An isoleucine just past an acidic loop is the most distinctive residue of this site on the bacterial large ribosomal subunit protein bL21, offering a binder both a hydrophobic side chain and the backbone of a strand. The binder is an antibody Fv, with VH and VL each numbered sequentially along the sequence shown. Every structure here is a computer model, and every outcome is a prediction drawn from those models rather than a measurement.

Target sequence: MYAVINFKGHQYKVKEGDKFVVNRLETEEGKNLTVKEVLMTFDEAETDIKVGHPFVEGGKVELKVLSHRLGDKIRVFKMKAKKRYMRNKGHRQNETVVEVVKIG

Starting design: VH: DVQLVESGGGLVQPGGSRKLSCAASGFDFKYSAFHWVRQAPEKGLEWVAYILPGGVTKYYADTVKGRFTISRDNPKNTLFLQMTSLRSEDTAMYYCARPARIGGRVKGYMDVWGAGTTVTVSS VL: DIQLTQSPASLAVSLGQRVTISCRASESLLYNGKNLLQWYQQKPGQPPKLLIYAASNLASGVPARFSGSGSGTDFSLNIHPVEEDDIAMYFCQQSLNQKRTFGGGTKLEIK

This is the structural model for those sequences.
């Protein structure tokens, strides 16, 4: 079974056992959280898709927090307008890896 | 009145690009899936692409993968097919189609079709 | 990809006769007790119109002289009695997976 969920402003197509990365969550490593914003559910055949208005009634997806980590380094430019110079800074996104434990 | 109206067809050179539109009315566009299906002159139907509600999940026929992009603009009730690297074998009538919807469930068969828009790829 | 083979490619019959159009799938279309096979009619100059879904269910507004049968890999569309309004192309379509493939079509003409 698949679900499409809305989580932290993004949509994810998920099935049980899937792992994916989101922006850092407050939830402790090893703890679960529940997503109720389930947009649709369907099987692997996609022959009969239950669509929410906007969310599937009684729909939920349980996520388990597997780890928190620092993402890949990216560059962020800073400009100081009154002195007309640029500052090149490294930045890494705080990330959380989650696992889909249960759909429904 | 449930209606789908395609537009944006026309004559285009090989290797060119074209964006098709499908304007929908008479139903709740946001919660529907959509297909593009094409038909070459004097030929049968060929499924091209499929997009689910929400716009995240998309599928393409192997013959168009990497060249065509299906998309949707829910506020404007409009479905799109962006076509690039066009070839002569892409010459066809292009239909948009909506799957049947029963009890809040989207089915695998199409109950509403547009009249189509023709794309002709010729030098 | 699931392949659908239709036969015959074309036929011509007299008004009032029975027509049988076959569709054979490269793998079983049976899923959760349903055969995920559809039939569409396309009259000249018109878009396709749904006739039958899930092998044997008539779509709304379709005359009872149309019927569908079959299971697994072998399916048939039957028209009896054939009327002049039935001059069209007929296509089968599978919905077992996301790639909604169609059969090659069958052209029906009246003698």
């Amino acid at each position: 079974m698949y679900a499409v969920i809305n989580f932290k402003g993004h949509q994810y197509k998920v099935k049980e056992g899937d792992k994916f990365v989101v922006n850092r969550l407050e939830t402790e490593e090893g703890k679960n959280l529940t997503v109720k914003e389930v947009l649709m559910t369907f099987d692997e055949a996609e022959t009969d898709i239950k669509v929410g208005h906007p969310f599937v009634e009684g729909g939920k997806v349980e996520l388990k927090v597997l780890s928190h980590r620092l993402g890949d380094k990216i560059r962020v430019f800073k400009m100081k307008a009154k002195k007309r110079y640029m500052r090149n800074k490294g930045h890494r996104q705080n990330e959380t890896v989650v696992e889909v434990v249960k759909i429904g | 009145d449930v209606q789908l109206v395609e537009s944006g067809g026309g004559l285009v050179q090989p290797g060119g690009s074209r964006k098709l539109s499908c304007a929908a009315s008479g139903f709740d566009f946001k919660y529907s899936a959509f297909h593009w299906v094409r038909q070459a002159p004097e030929k049968g139907l060929e499924w091209v692409a499929y997009i689910l509600p929400g716009g995240v999940t998309k599928y393409y026929a192997d013959t168009v993968k990497g060249r065509f992009t299906i998309s949707r603009d829910n506020p404007k009730n409009t479905l799109f097919l962006q076509m690039t690297s066009l070839r002569s074998e892409d010459t066809a009538m292009y239909y948009c189609a909506r799957p049947a919807r029963i009890g809040g469930r989207v089915k695998g068969y199409m109950d509403v079709w547009g009249a189509g828009t023709t794309v002709t790829v010729s030098s | 990809d699931i392949q659908l083979t239709q036969s015959p490619a074309s036929l011509a019959v007299s008004l009032g006769q029975r027509v049988t159009i076959s569709c054979r799938a490269s793998e079983s279309l049976l899923y959760n007790g349903k055969n995920l096979l559809q039939w569409y009619q396309q009259k000249p100059g018109q878009p396709p119109k749904l006739l039958i879904y899930a092998a044997s269910n008539l779509a709304s507004g379709v005359p009872a002289r149309f019927s569908g049968s079959g299971s697994g890999t072998d399916f048939s569309l039957n028209i009896h009695p054939v009327e002049e309004d039935d001059i069209a192309m007929y296509f089968c379509q599978q919905s077992l997976n996301q790639k909604r493939t169609f059969g090659g079509g069958t052209k029906l003409e009246i003698k």

Antibody residues are marked VH or VL, and all others belong to the target. The isoleucine is Ile49. At the start, CDR-H3 forms backbone hydrogen bonds with Ile49 and Val51, while VH Arg105 and VH Lys107 make salt bridges to Asp48. CDR-H2 covers Met40 and Phe42, and VL meets the loop from Asp43 to Thr47.

What does VH Arg105Lys + VL Leu96Trp do to the starting design? The variant is a far poorer predicted binder, with no reliably modelled complex. In the starting design, VH Arg105 pairs with Asp48 and lies against Lys50, while VL Leu96 only grazes Ala45 and Thr47. Lysine keeps the charge with less reach, and tryptophan adds considerable bulk, but their effects cannot be separated.

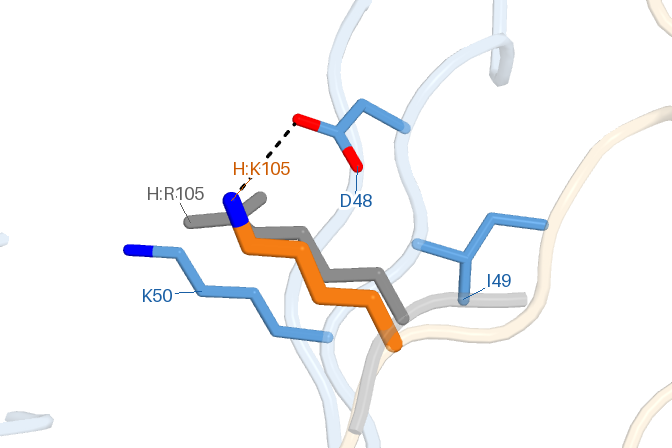
VH Arg105Lys near Asp48, Ile49 and Lys50, with the old side chain in gray, the new one in orange and target residues in blue. These views use one predicted model apiece and draw its polar contacts as dashes; the text counts only contacts that most of the models share.

How does VH Pro53Leu + VH Arg105His fare? It is predicted to bind far worse than the start, and its position on the target is uncertain. VH Pro53 normally rests on Met40 and Val51, and leucine may alter the turn that holds it there. Histidine, short and mostly neutral, is unlikely to reproduce the salt bridge to Asp48. Either change could be responsible.

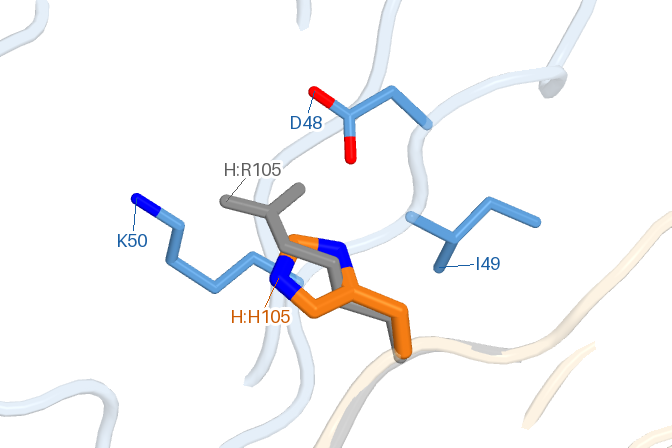
VH Arg105His beside Asp48, Ile49 and Lys50.

What follows from VH Val106Tyr + VL Tyr31Ile? Predicted affinity is far lower, and no dependable binding geometry emerges. VH Val106 supplies backbone pairing with Ile49, which a large ring might disturb. VL Tyr31 lies along Asp43 and Ala45 and hydrogen-bonds to Asp43, something an isoleucine side chain cannot do.

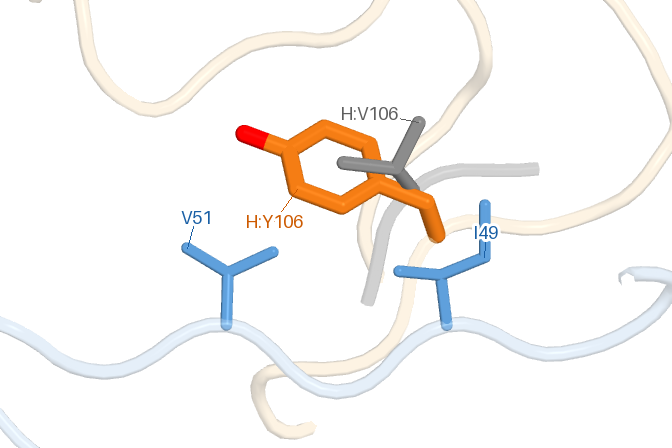
VH Val106Tyr with Ile49 and Val51.

And VH Gly54Asn + VH Gly104Tyr? This variant is predicted to bind better and becomes the best design so far. VH Gly54 hardly reaches the target, whereas asparagine hydrogen-bonds to Gln11 and leans on Met40. VH Tyr104 retains the backbone bond to Val51 and adds a ring against His53. Filling the space beside both glycines seems to outweigh the loss of contact between VH Leu52 and Phe42 and between VH Val56 and Gln11.

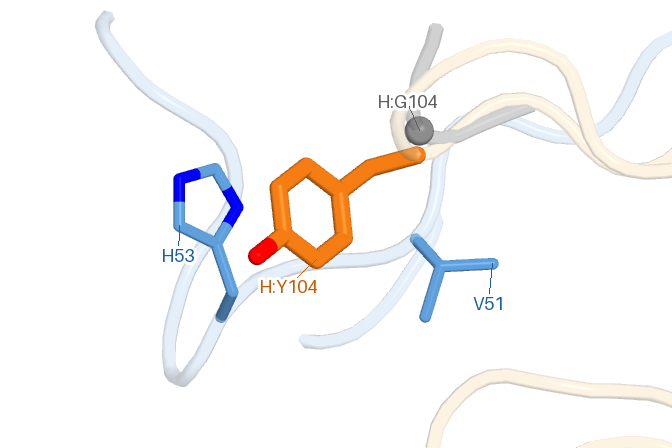
VH Gly104Tyr next to Val51 and His53.

With those changes carried forward, what comes of VH Tyr50Trp + VL Leu96Ile? Predicted affinity is about the same, so neither is kept. Tryptophan settles against Ile49, which VH Tyr50 only brushes, and VL Ile96 stays as marginal to Ala45 and Thr47 as leucine. The added contact brings no evident gain.

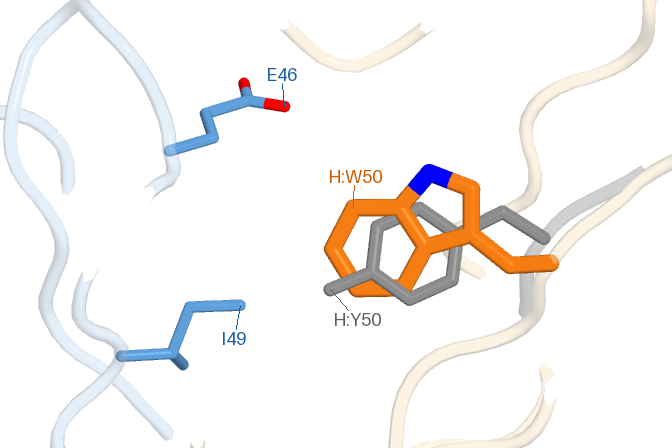
VH Tyr50Trp near Glu46 and Ile49.

Where does VH Asn54Ala + VL Gln98Ile rank? It ranks far worse than the best design so far and cannot be placed reliably. Alanine removes the amide that bonds to Gln11. Isoleucine puts a hydrophobic group where VL Gln98 skirts Ala45 and Glu46. Both changes remove polar groups facing polar parts of the target, which may explain the result.

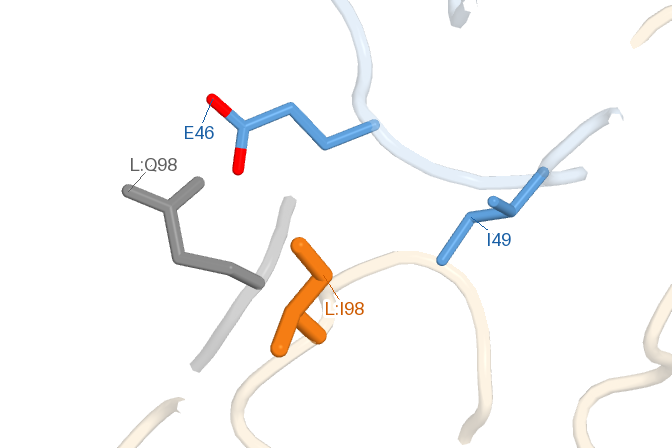
VL Gln98Ile with Glu46 and Ile49.

What about VH Asn54Phe + VL Tyr31Leu? The variant is a poorer predicted binder. Phenylalanine spreads over Leu39, Met40 and Val51 but gives up the bond to Gln11, and VL Leu31 meets Thr47 instead of Asp43 and Ala45. VH Leu52 regains Phe42, and VH Val56 reaches Val4 and Gln11. The extra packing apparently fails to make up for what the asparagine and tyrosine provide.

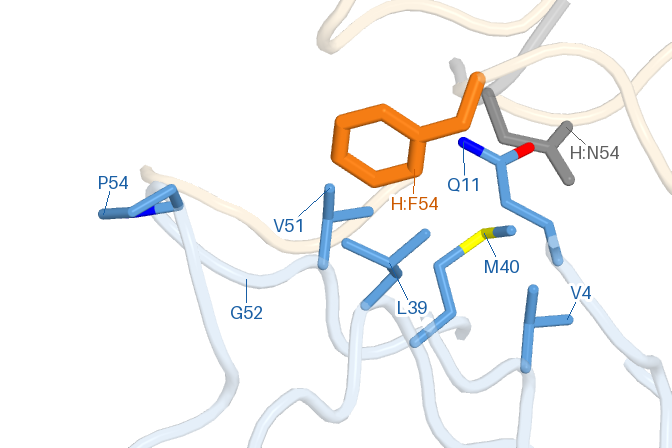
VH Asn54Phe among Gln11, Leu39, Met40 and Val51.

How does the complex respond to VH Leu52Glu + VH Val56Ile? The pair is predicted to destabilize it greatly, leaving no trustworthy model. VH Leu52 sits on Met40 and Ile49, a hydrophobic surface where burying a carboxylate should be costly. That seems a likelier cause than enlarging VH Val56, which only skims Gln11, though neither is tested alone.

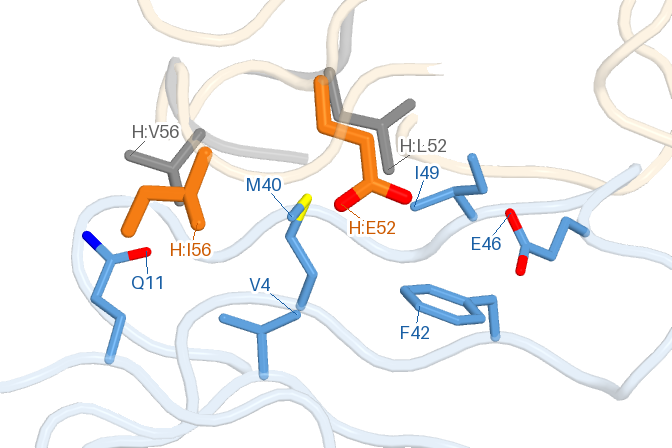
VH Leu52Glu + VH Val56Ile, overlaid on the earlier design's pose, near Gln11, Met40, Phe42 and Ile49.

What is the effect of VH Val106Ile + VH Gly108Val? Predicted affinity is higher, making this the best design so far. VH Ile106 preserves the backbone bond to Ile49 and extends to Val51. VH Val108 trades glycine's backbone bond to Thr47 for packing against that residue, which VL Tyr31 now also contacts. VL Arg100 loses its bond to the Glu46 backbone. Modest added bulk plausibly gives a closer fit along this stretch.

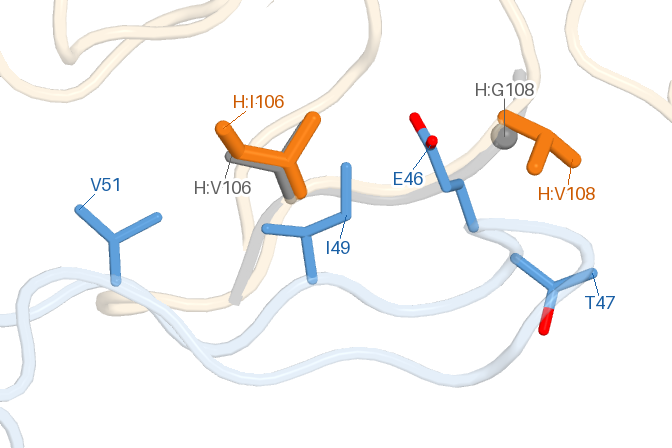
VH Val106Ile + VH Gly108Val along Glu46, Thr47, Ile49 and Val51.

Building on that design, how does VH Val56Gln + VH Lys107Asn do? It is predicted to bind worse. Glutamine rests against Gln11 much as valine does. Asparagine, however, lacks the length and charge of VH Lys107, so the salt bridge to Asp48 gives way to faint contact with Thr47 and Asp48. That loss is the most apparent explanation.

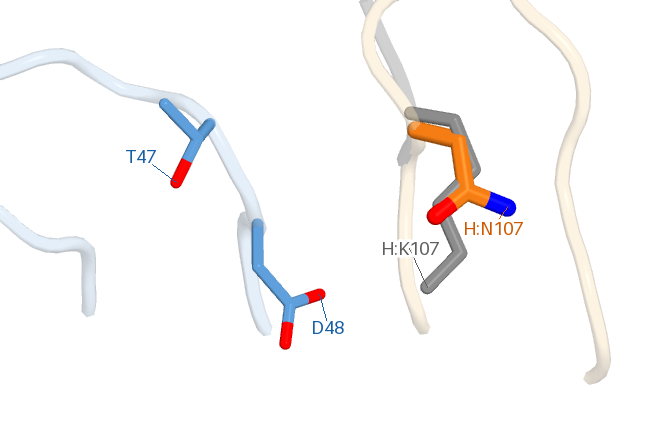
VH Lys107Asn beside Thr47 and Asp48.

What happens with VH Leu52Ala + VH Tyr104Arg? The variant ranks far worse, and the modelling settles on no credible arrangement. Alanine is probably too small to cover Met40 and Ile49 as leucine does. Arginine replaces the ring against His53 with a positive charge near Lys50. Both could plausibly do harm.

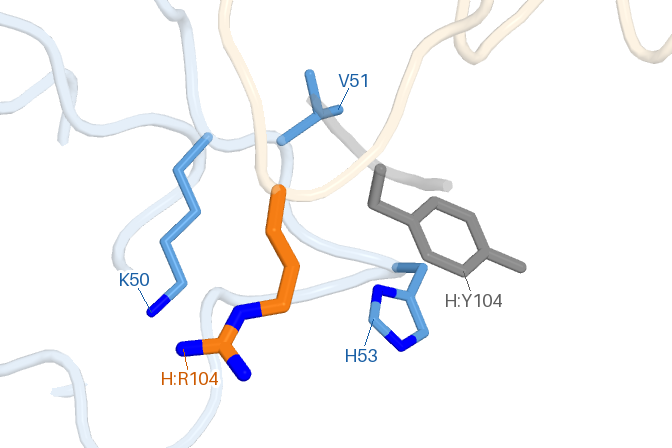
VH Tyr104Arg, overlaid on the earlier design's pose, with Lys50, Val51 and His53.

How does VH Asn54Ile + VH Tyr104Pro compare? Predicted affinity is far lower. Isoleucine touches Leu39 and Met40 without bonding to Gln11, and proline keeps a backbone bond to Val51 but leaves His53. The effects spread: VH Leu52 loses Ile49, VH Tyr59 its bond to Lys13, and VH Lys107 its salt bridge. New contacts from VH Asp28 to His53 and from VH Tyr31 to Gly52 and Pro54 suggest a shift toward one end of the site.

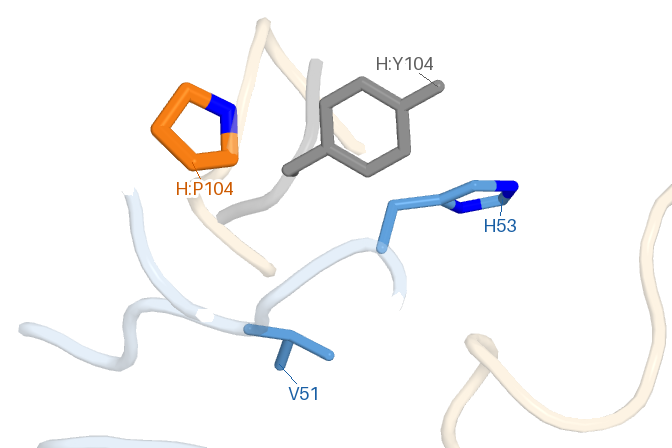
VH Tyr104Pro by Val51 and His53.

What does VL Ser95Asn + VL Leu96Ile bring? The variant ranks about level with the best design so far and is not adopted. Both positions stay at the fringe, near Ala45. Elsewhere, VL Gln98 switches its hydrogen bond from Glu46 to the Glu44 backbone, VL Tyr31 loses its bond to Asp43, and VH Ile106 gains packing with Ile49. These small exchanges appear to cancel.

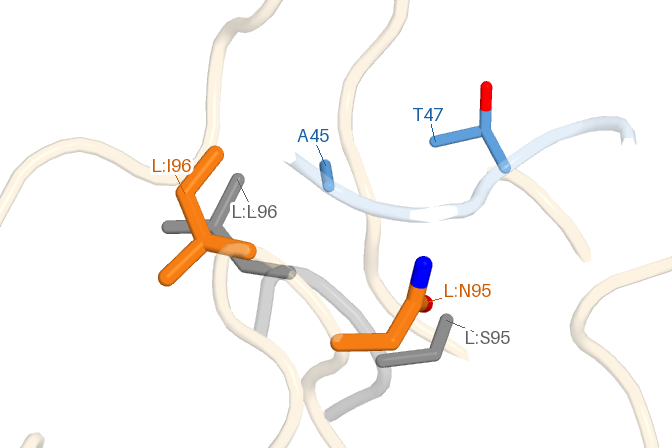
VL Ser95Asn + VL Leu96Ile near Ala45 and Thr47.

What is the verdict on VH Leu52Trp + VH Arg105Lys? This is a poorer predicted binder. Tryptophan adds Val4, Phe42 and Glu46 to leucine's partners, yet Asp48 loses its salt bridges to both VH position 105 and VH Lys107. The larger ring may displace the antibody, or the lysine may fall short. Since a complex is still modelled here, VH Arg105Lys need not by itself account for the first variant's result.

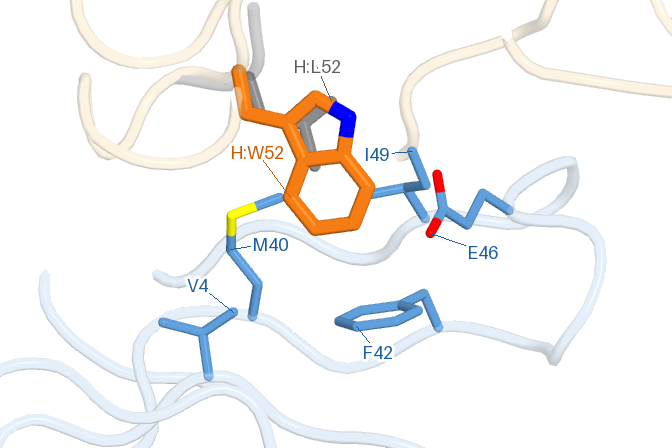
VH Leu52Trp among Val4, Met40, Phe42, Glu46 and Ile49.

Where does VH Tyr50Arg + VH Arg105Met leave things? Predicted binding is essentially unchanged, and the pair is not kept. VH Arg50 remains peripheral to Glu46 and Ile49. Methionine gives up the salt bridge but lies along Asp48, Ile49 and Lys50 and removes the like charge beside Lys50. VH Lys107 moves against Asp48, while VL Tyr31 loses its bond to Asp43. The VH Arg105 salt bridge thus looks replaceable, perhaps when packing and reduced repulsion compensate.

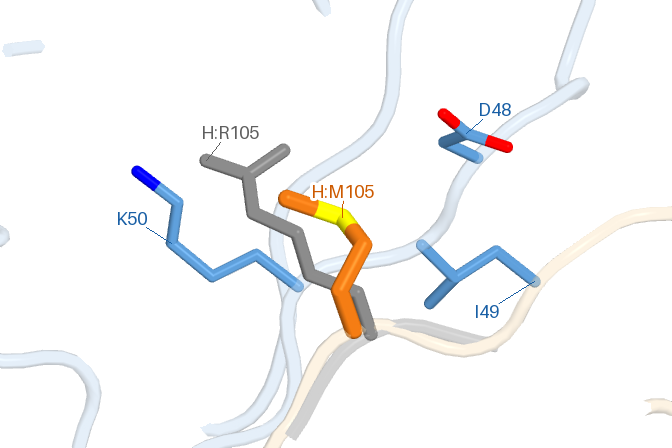
VH Arg105Met along Asp48, Ile49 and Lys50.

And what of VH Thr57Ile + VL Asn97Lys? The pair is predicted to stabilize the complex, and both changes are kept. VH Thr57 is only loosely near Val4 and Met40, whereas isoleucine reaches the hydrophobic ring of Phe42. VL Lys97, like asparagine, makes no lasting contact, though its charge may suit the acidic loop at a distance. VL Gln98 gains a bond to the Glu44 backbone, and VH Tyr59 loses its bond to Lys13.

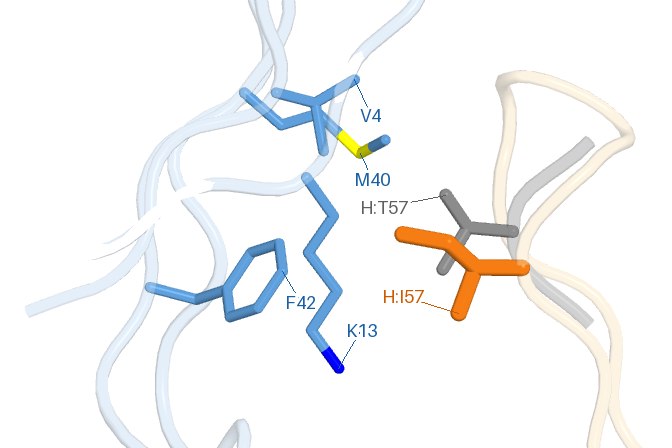
VH Thr57Ile with Val4, Lys13, Met40 and Phe42.

This last variant is the best overall, with a confidently modelled interface and far higher predicted affinity than the start. It carries VH Gly54Asn + VH Thr57Ile + VH Gly104Tyr + VH Val106Ile + VH Gly108Val + VL Asn97Lys.

Final design: VH: DVQLVESGGGLVQPGGSRKLSCAASGFDFKYSAFHWVRQAPEKGLEWVAYILPNGVIKYYADTVKGRFTISRDNPKNTLFLQMTSLRSEDTAMYYCARPARIGYRIKVYMDVWGAGTTVTVSS VL: DIQLTQSPASLAVSLGQRVTISCRASESLLYNGKNLLQWYQQKPGQPPKLLIYAASNLASGVPARFSGSGSGTDFSLNIHPVEEDDIAMYFCQQSLKQKRTFGGGTKLEIK

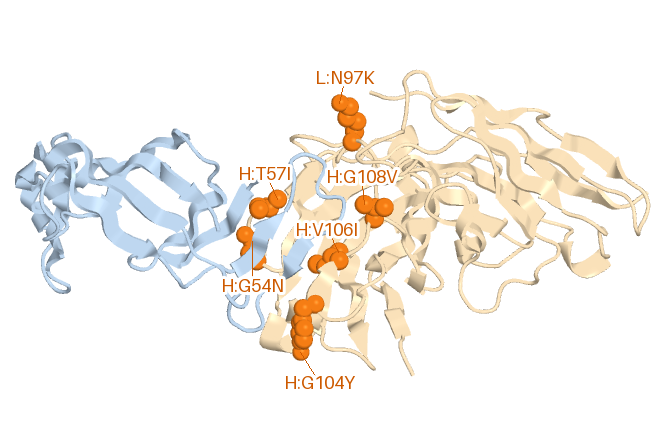
The whole final complex, with the target in pale blue, the binder in pale orange and side chains that differ from the start as orange spheres.

So what does this target want from a binder? The predictions favor backbone pairing with Ile49 and Val51, supported by an aromatic ring at VH 104 against His53 and compact branched side chains at VH 106 and 108. They favor leucine, proline and isoleucine at VH 52, 53 and 57 over the hydrophobic patch around Met40, Phe42 and Ile49, with asparagine at VH 54 to bond with Gln11. The acidic loop suits a positive charge at VH 107 for Asp48 and hydrogen-bonding side chains at VH 59, VL 31 and VL 98. VH 105 appears to accept a long side chain, either arginine or methionine.

The predictions argue against charging, shrinking or greatly enlarging VH Leu52, exchanging VH Asn54 for a hydrophobic residue, and giving up the VH Lys107 salt bridge. Because every change comes paired with another, these preferences remain inferences. Across the variants, broader contact is not enough for better predicted binding when it comes at the expense of the polar anchors.